The target is a START-like domain-containing protein from Flavobacteriales, possibly one domain of the full protein. Its site combines an acidic loop and helix with neighbouring hydrophobic side chains, and the binder is a nanobody. All structures and outcomes here are computed predictions, untested by experiment.

Target sequence: MAEKQKFHIEYLLKASPEMLYQYVSTPSGLAEWFADSVQSKGNLFTFTWAGSEEKATLIARRRDSLVRFRWEADENDKYFFEIKVEQDELTGDVSLVVTDFAYPEETSDARQLWDNSVTNLRKVIGA

Starting nanobody: EVQLVESGGGLVQAGGSLRLSCAASGFTFSNATTYWYRQAPGKEREWVAAITSSGETFYADSVKGRFTISRDNSKNTVYLQMNSLKPEDTAVYYCNVRIFPNPSTYDEYWGQGTQVTVSS

Predicted starting complex, target first:
Amino acid sequence: MAEKQKFHIEYLLKASPEMLYQYVSTPSGLAEWFADSVQSKGNLFTFTWAGSEEKATLIARRRDSLVRFRWEADENDKYFFEIKVEQDELTGDVSLVVTDFAYPEETSDARQLWDNSVTNLRKVIGA
Amino acid sequence: EVQLVESGGGLVQAGGSLRLSCAASGFTFSNATTYWYRQAPGKEREWVAAITSSGETFYADSVKGRFTISRDNSKNTVYLQMNSLKPEDTAVYYCNVRIFPNPSTYDEYWGQGTQVTVSS
């Protein structure tokens, strides 16, 4: 049985770290770009796409910096997805750094889905 | 309308070879990852091989060194060359693509399948 591999994607965005954190860390923020609707109860987030629900647990967060989620359907608790807000100390450039896991043969598709989602985010924030 | 049609299946003796084809209409293979899956009677569908839009290839451990996936962009066709066939390769083989019509979701398309039977 193949194991999923970790991968990273960096997106440069024209927004403050505090603004981006709100879009990645709250149900209302995530519903603007990541999913059709988002609800939470404690750390359990329910994401809906086209009427289908997917649940994930918020397993780590750091204010103005990162959120990490684990899908309910994951049978191996080492897998997660993470959205981190970074600012380059030299240039001041702000970026969103995504960490995710996918089987090697599916990583190209996984990257495409993140690219599509971040395109939505860019439209929402005007960047 | 996206359609995928597999062909090239048949009956072959163990140790033999077959080449499967997946032809597409309403879709261009160079724009997405194409997957081959197979399903033996009474078993779950399992992944076999993949070729990405850039041409990178991946194989399940059970077929590495025996199967080769390739793409001919001029014919808009993906192939699965199957060598050193074994009776356990007996299955219906399906090609599959995922197409992203919007940023949040994808559509998945399957062909009807082509039967491969490997006799001992």

Numbering is sequential along each chain, not by an antibody scheme. At the start, binder Tyr35, Trp47, Ala50 and Phe58 gather around target Glu105. The third binding loop, CDR3, reaches from target Glu106 and Asp109 toward Trp49 and Asn120.

## Design 1: the base of CDR3

Q: Is the Arg98→Gly variant predicted to bind more tightly than the starting nanobody?

A: No, far less tightly. Binder Arg98 forms salt bridges with target Glu106 and Asp109, and with glycine there the nanobody cannot be placed reliably. Losing the positive charge probably leaves those acids without a key partner, and glycine may also slacken the loop.

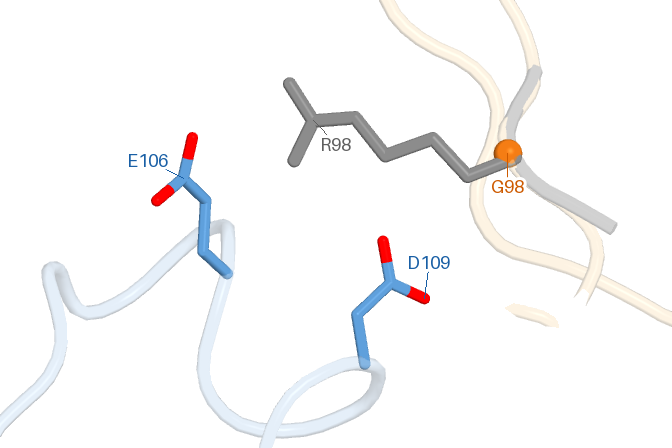
Arg98→Gly laid onto the earlier pose, with the old side chain gray, the new residue orange and target Glu106 and Asp109 blue. Throughout, dashed lines are the polar contacts of just the one model drawn; the description keeps to bonds found in a majority of the models.

## Design 2: CDR1 and CDR3

Q: What does Thr33→Ile + Pro103→Phe do to the modelled interaction?

A: It loosens it. Binder Ile33 rests against target Glu106 and Asp109, where threonine only brushes the acidic patch. Position 103 leaves target Asn116 and Asn120 for a hydrophobic cluster including Phe34, Trp49 and Trp71. The nanobody shifts, and its Tyr35 switches hydrogen bonds from target Asp109 to Glu106. The new packing looks reasonable, so the contacts do not explain the loss.

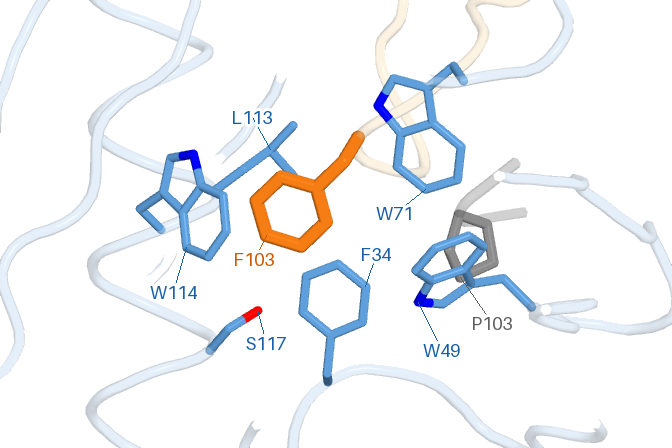
Pro103→Phe among target Phe34, Trp49, Trp71 and Leu113, with the old binder laid onto the new pose.

## Design 3: all three loops

Q: If Tyr35→Asp + Phe58→Asp + Pro103→Tyr were made, would predicted binding suffer?

A: Yes, severely, and no dependable pose emerges. Binder Tyr35 and Phe58 both lie against target Glu105, so aspartates would plausibly replace packing with charge repulsion. The effect of a bulkier residue beside target Asn116 and Asn120 cannot be separated out.

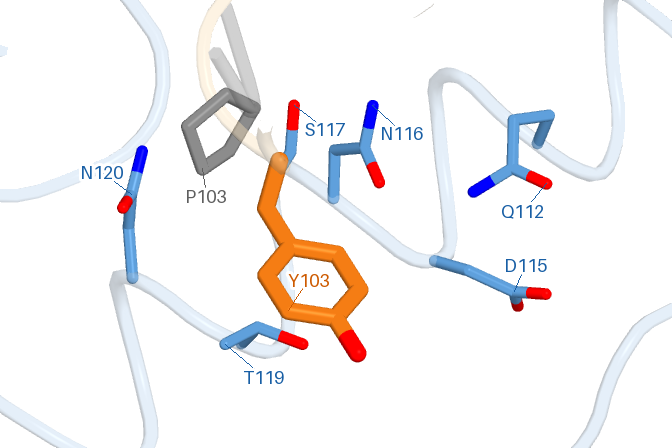
Pro103→Tyr on the earlier pose, near target Asn116 and Asn120.

## Design 4: two aromatic positions

Q: What is the net computed effect of Tyr35→Phe + Phe100→Arg?

A: A large loss in binding, with the placement left uncertain. Binder Tyr35 loses the hydroxyl that likely makes its hydrogen bond to target Asp109. Arginine might seem suited to an acidic site, but it replaces a ring lying against target Asp109, Gln112 and Leu113. Either change could be responsible.

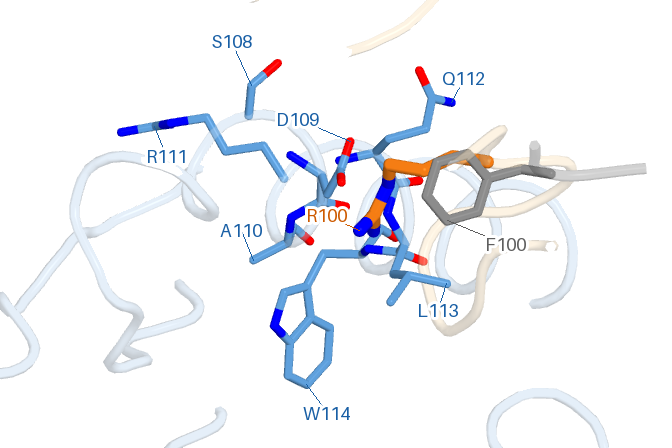
Phe100→Arg on the earlier pose, beside target Asp109, Gln112 and Leu113.

## Design 5: CDR2 and CDR3

Q: Is the Phe58→His + Pro103→Arg + Tyr106→Ile variant expected to bind more tightly than the running best?

A: No, much less tightly. Histidine offers target Pro104 and Glu105 a more polar ring, and arginine replaces the rigid proline beside target Asn116 and Asn120. Binder Tyr106 only grazes target Leu113. Without a trustworthy new pose, the cause stays open.

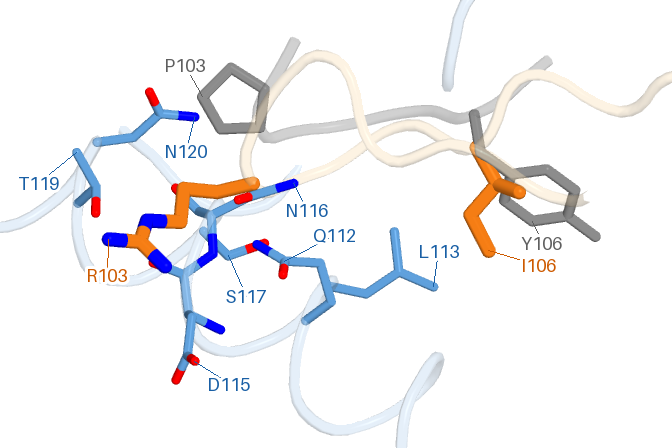
Pro103→Arg + Tyr106→Ile on the earlier pose, near target Leu113, Asn116 and Asn120.

## Design 6: two points along CDR3

Q: What does Arg98→Gly + Ser104→Pro do to the predicted interaction?

A: It loosens it greatly, leaving no clear binding mode. Removing binder Arg98, the partner of target Glu106 and Asp109, is already this damaging alone. Little can therefore be learned about proline at 104, where serine skims target Trp33, Trp49 and Asn120.

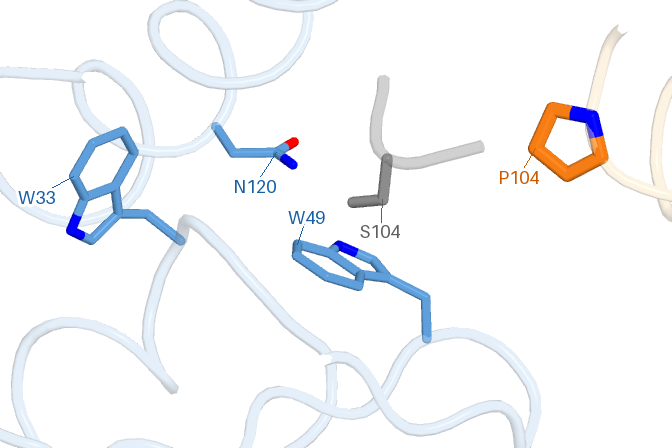
Ser104→Pro on the earlier pose, with target Trp33, Trp49 and Asn120.

## Design 7: two phenylalanines

Q: Would modelled binding suffer with Phe58→Met + Phe100→Trp?

A: Yes, heavily, and the complex is no longer well defined. Both replacements are hydrophobic, which suggests that shape matters. Flexible methionine may cover target Pro104 and Glu105 poorly, or tryptophan may crowd the target helix around Asp109 and Leu113.

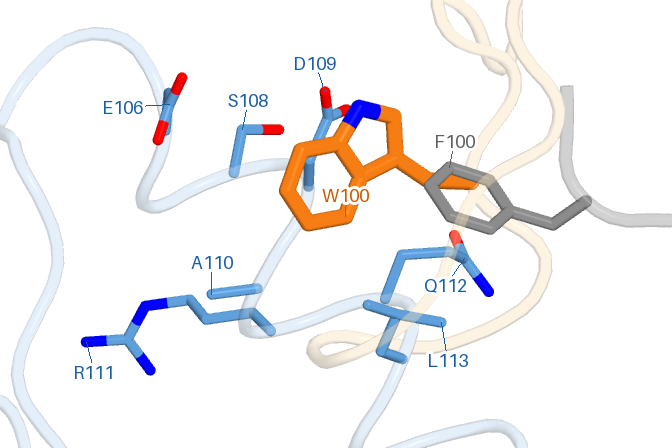
Phe100→Trp on the earlier pose, beside target Asp109, Gln112 and Leu113.

## Design 8: position 102

Q: What is the net predicted effect of Asn102→His?

A: A large loss in binding. Binder Asn102 has only a glancing contact with target Asn116, yet the histidine variant has no reliable pose. The contacts do not account for this.

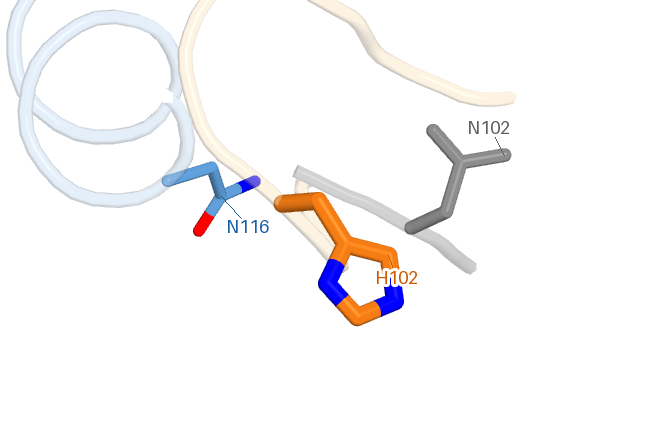
Asn102→His on the earlier pose, near target Asn116.

## Design 9: position 104

Q: Is the Ser104→Gly variant predicted to bind more tightly than the running best?

A: Yes, more tightly, and the change is carried forward. Serine hardly reaches the target, whereas glycine makes backbone hydrogen bonds to target Trp49 and Ser117. Having no side chain probably lets the backbone turn or approach closely enough to form them.

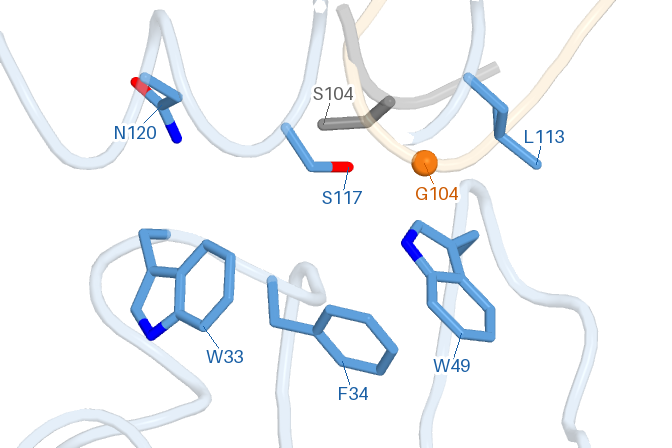
Ser104→Gly with target Phe34, Trp49, Leu113 and Ser117.

## Design 10: positions 35 and 103

Q: What does Tyr35→Phe + Pro103→Thr do to the computed interaction?

A: It loosens it sharply, with no convincing pose. The binder loses its hydroxyl near target Asp109 and its proline against target Asn116 and Asn120. Both designs containing Phe35 fare badly, hinting that the hydroxyl matters, though neither isolates it.

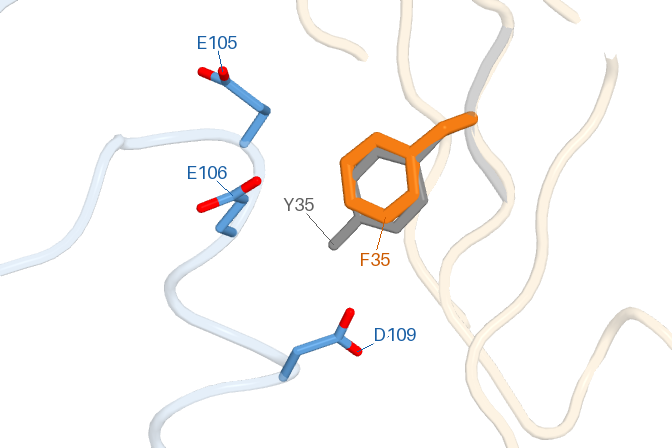
Tyr35→Phe on the earlier pose, with target Glu105, Glu106 and Asp109.

## Design 11: position 101

Q: If Pro101→Gln were made, would predicted binding suffer?

A: Yes, it would. Binder Pro101 has no lasting target contact, and glutamine merely grazes target Leu113, but the pose moves. Binder Asn102 gains target Trp49, Pro103 trades target Asn116 and Asn120 for Phe34, and Phe100 loses target Gln112. The cost may come indirectly from this rearrangement.

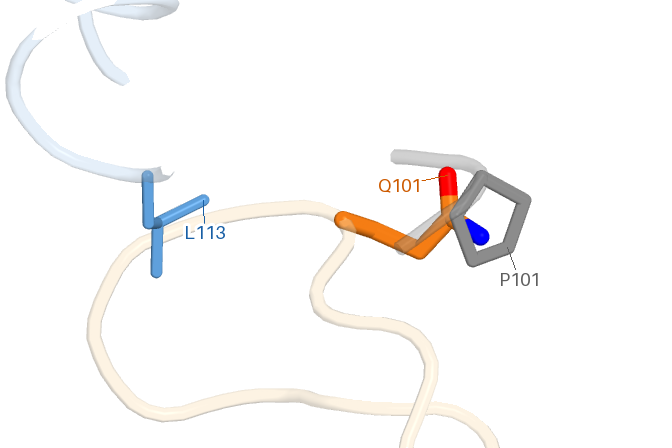
Pro101→Gln near target Leu113, with the old binder laid onto the new pose.

## Design 12: position 58

Q: What is the net modelled effect of Phe58→Val?

A: A large loss in binding, and the nanobody's position becomes uncertain. This change isolates binder Phe58. Its broad ring covers target Pro104 and Glu105, which short, branched valine probably cannot do.

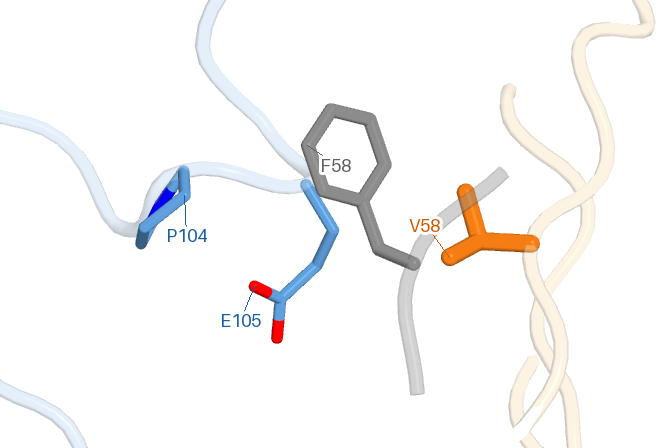
Phe58→Val beside target Pro104 and Glu105.

## Design 13: CDR1 and position 102

Q: Is the Phe29→Val + Thr33→Val + Asn102→Tyr variant expected to bind more tightly than the running best?

A: Yes, more tightly, and all three changes are kept. Binder Tyr102 lies against target Trp49, replacing asparagine's faint contact with target Asn116. Position 29 stays off the interface, and 33 still only brushes the acidic patch.

The pose shifts too. Binder Tyr35 moves its hydrogen bond from target Asp109 to Glu106, while binder Ser53 takes up Asp109. Target Glu105 gains binder Thr52 and loses Trp47. The aromatic pairing is a plausible contributor, but no change is tested alone.

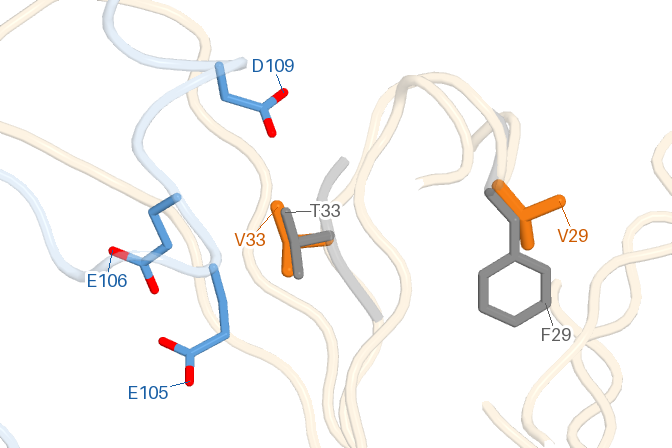
Thr33→Val + Phe29→Val with target Glu105, Glu106 and Asp109, the old binder laid onto the new pose.

## Design 14: facing the acidic patch

Q: What does Tyr35→Arg + Arg98→Asn + Phe100→Arg do to the predicted interaction?

A: It loosens it drastically, and no credible pose remains. In the running best all three binder residues meet target Glu106: Tyr35 by a hydrogen bond, Arg98 by a salt bridge and Phe100 by packing. Extra positive charge apparently cannot replace that arrangement.

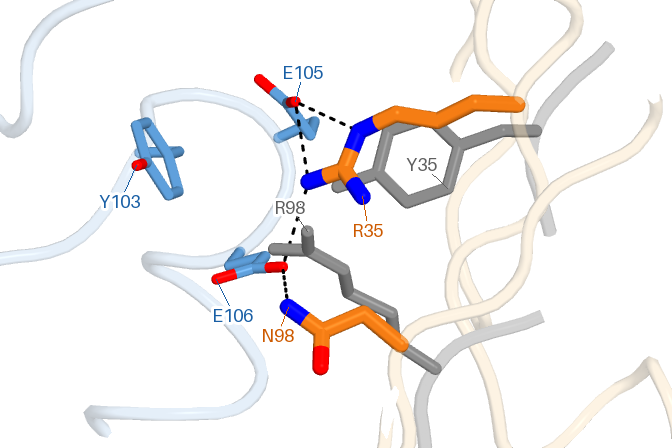
Tyr35→Arg + Arg98→Asn near target Tyr103, Glu105 and Glu106.

## Design 15: positions 54 and 101

Q: Would computed binding suffer with Ser54→Lys + Pro101→Thr?

A: No, it would improve, and both changes join the running best. Binder Lys54 skims target Gln112 as well as Ser108, while Thr101, like the proline in this pose, grazes target Leu113. Binder Glu56 gains a hydrogen bond to target Ser108, so the benefit may be indirect. Which change produces it is unclear.

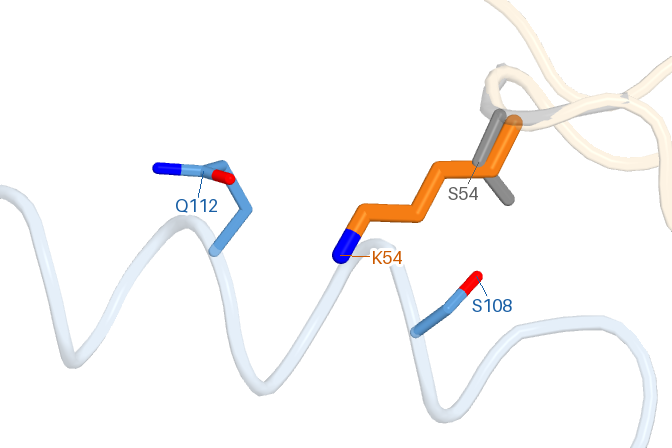
Ser54→Lys near target Ser108 and Gln112.

## Design 16: the middle of CDR3

Q: What is the net predicted effect of Pro103→Gly + Gly104→Ser?

A: A net loss in binding. Binder Pro103 now nestles against target Phe34, Trp49 and Trp71, packing that glycine largely gives up. Binder Gly104 by now only brushes target Glu54 and Trp71, and serine adds packing and a hydrogen bond to Trp71. That gain seems too small to offset losing proline's ring and rigidity.

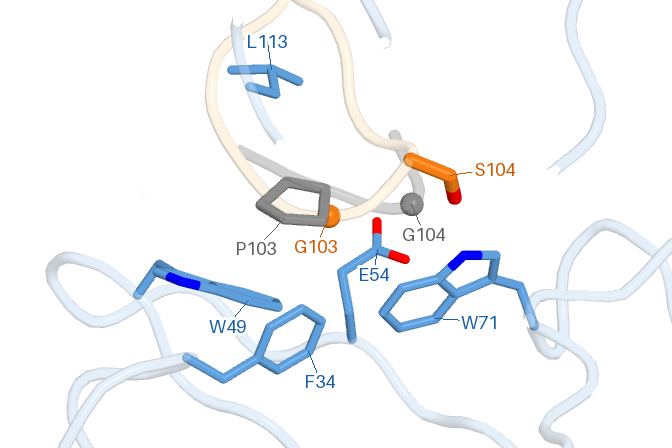
Pro103→Gly + Gly104→Ser among target Phe34, Trp49, Glu54 and Trp71.

## Design 17: within CDR2

Q: Is the Thr52→Gly + Lys54→Leu variant predicted to bind more tightly than the running best?

A: Yes, more tightly, and both changes are kept. Binder Leu54 settles against target Ser108, which lysine only skims, although binder Glu56 loses its hydrogen bond there. Position 52 keeps just a light touch on target Glu105, while binder Val33 now presses on target Glu105 and Glu106. Glycine may make room as leucine adds packing, but their shares are unknown.

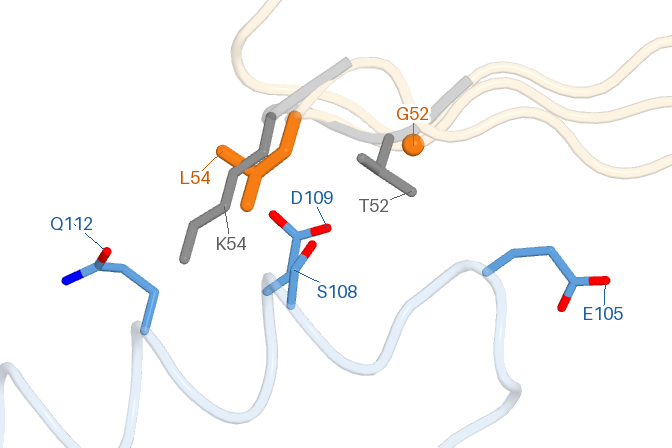
Thr52→Gly + Lys54→Leu with target Glu105, Ser108, Asp109 and Gln112.

## What this target wants

Design 17 is the overall best, with far better predicted binding than the start. It carries Phe29→Val + Thr33→Val + Thr52→Gly + Ser54→Leu + Pro101→Thr + Asn102→Tyr + Ser104→Gly.

Final nanobody: EVQLVESGGGLVQAGGSLRLSCAASGFTVSNAVTYWYRQAPGKEREWVAAIGSLGETFYADSVKGRFTISRDNSKNTVYLQMNSLKPEDTAVYYCNVRIFTYPGTYDEYWGQGTQVTVSS

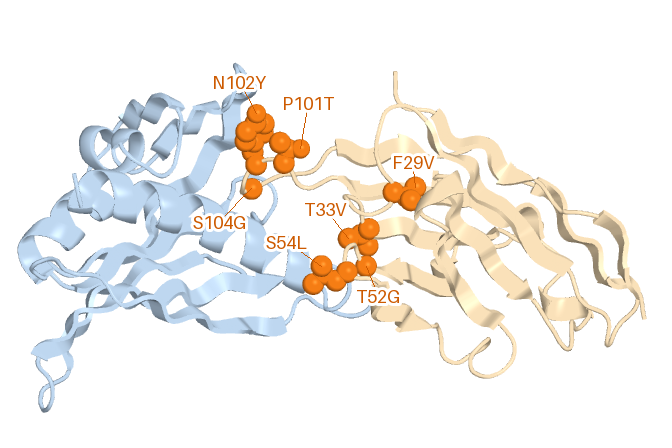
The final complex, with the target pale blue, the binder pale orange and side chains that differ from the start as orange spheres.

At the acidic patch, the predictions favor one well-placed positive charge among aromatic rings. Binder Arg98 and Tyr35 bond to target Glu106, Phe58 covers target Pro104 and Glu105, and Phe100 lies on target Glu106 and Asp109. Around them, nonpolar Val33, Ala50 and Leu54 add packing, and Ser53 hydrogen-bonds to target Asp109.

At the target's aromatic cluster of Phe34, Trp49 and Trp71, they favor rings at binder Tyr102 and Pro103, followed by glycine at 104 and Thr105 against target Glu54.

The clearest things to avoid are removing binder Arg98, shrinking Phe58 and, at least in the starting pose, histidine at 102. Replacements of Tyr35, Phe100 or Pro103 appear only in combinations, but all lower predicted binding, so the predictions favor keeping these rings over trading them for more charge or bulk.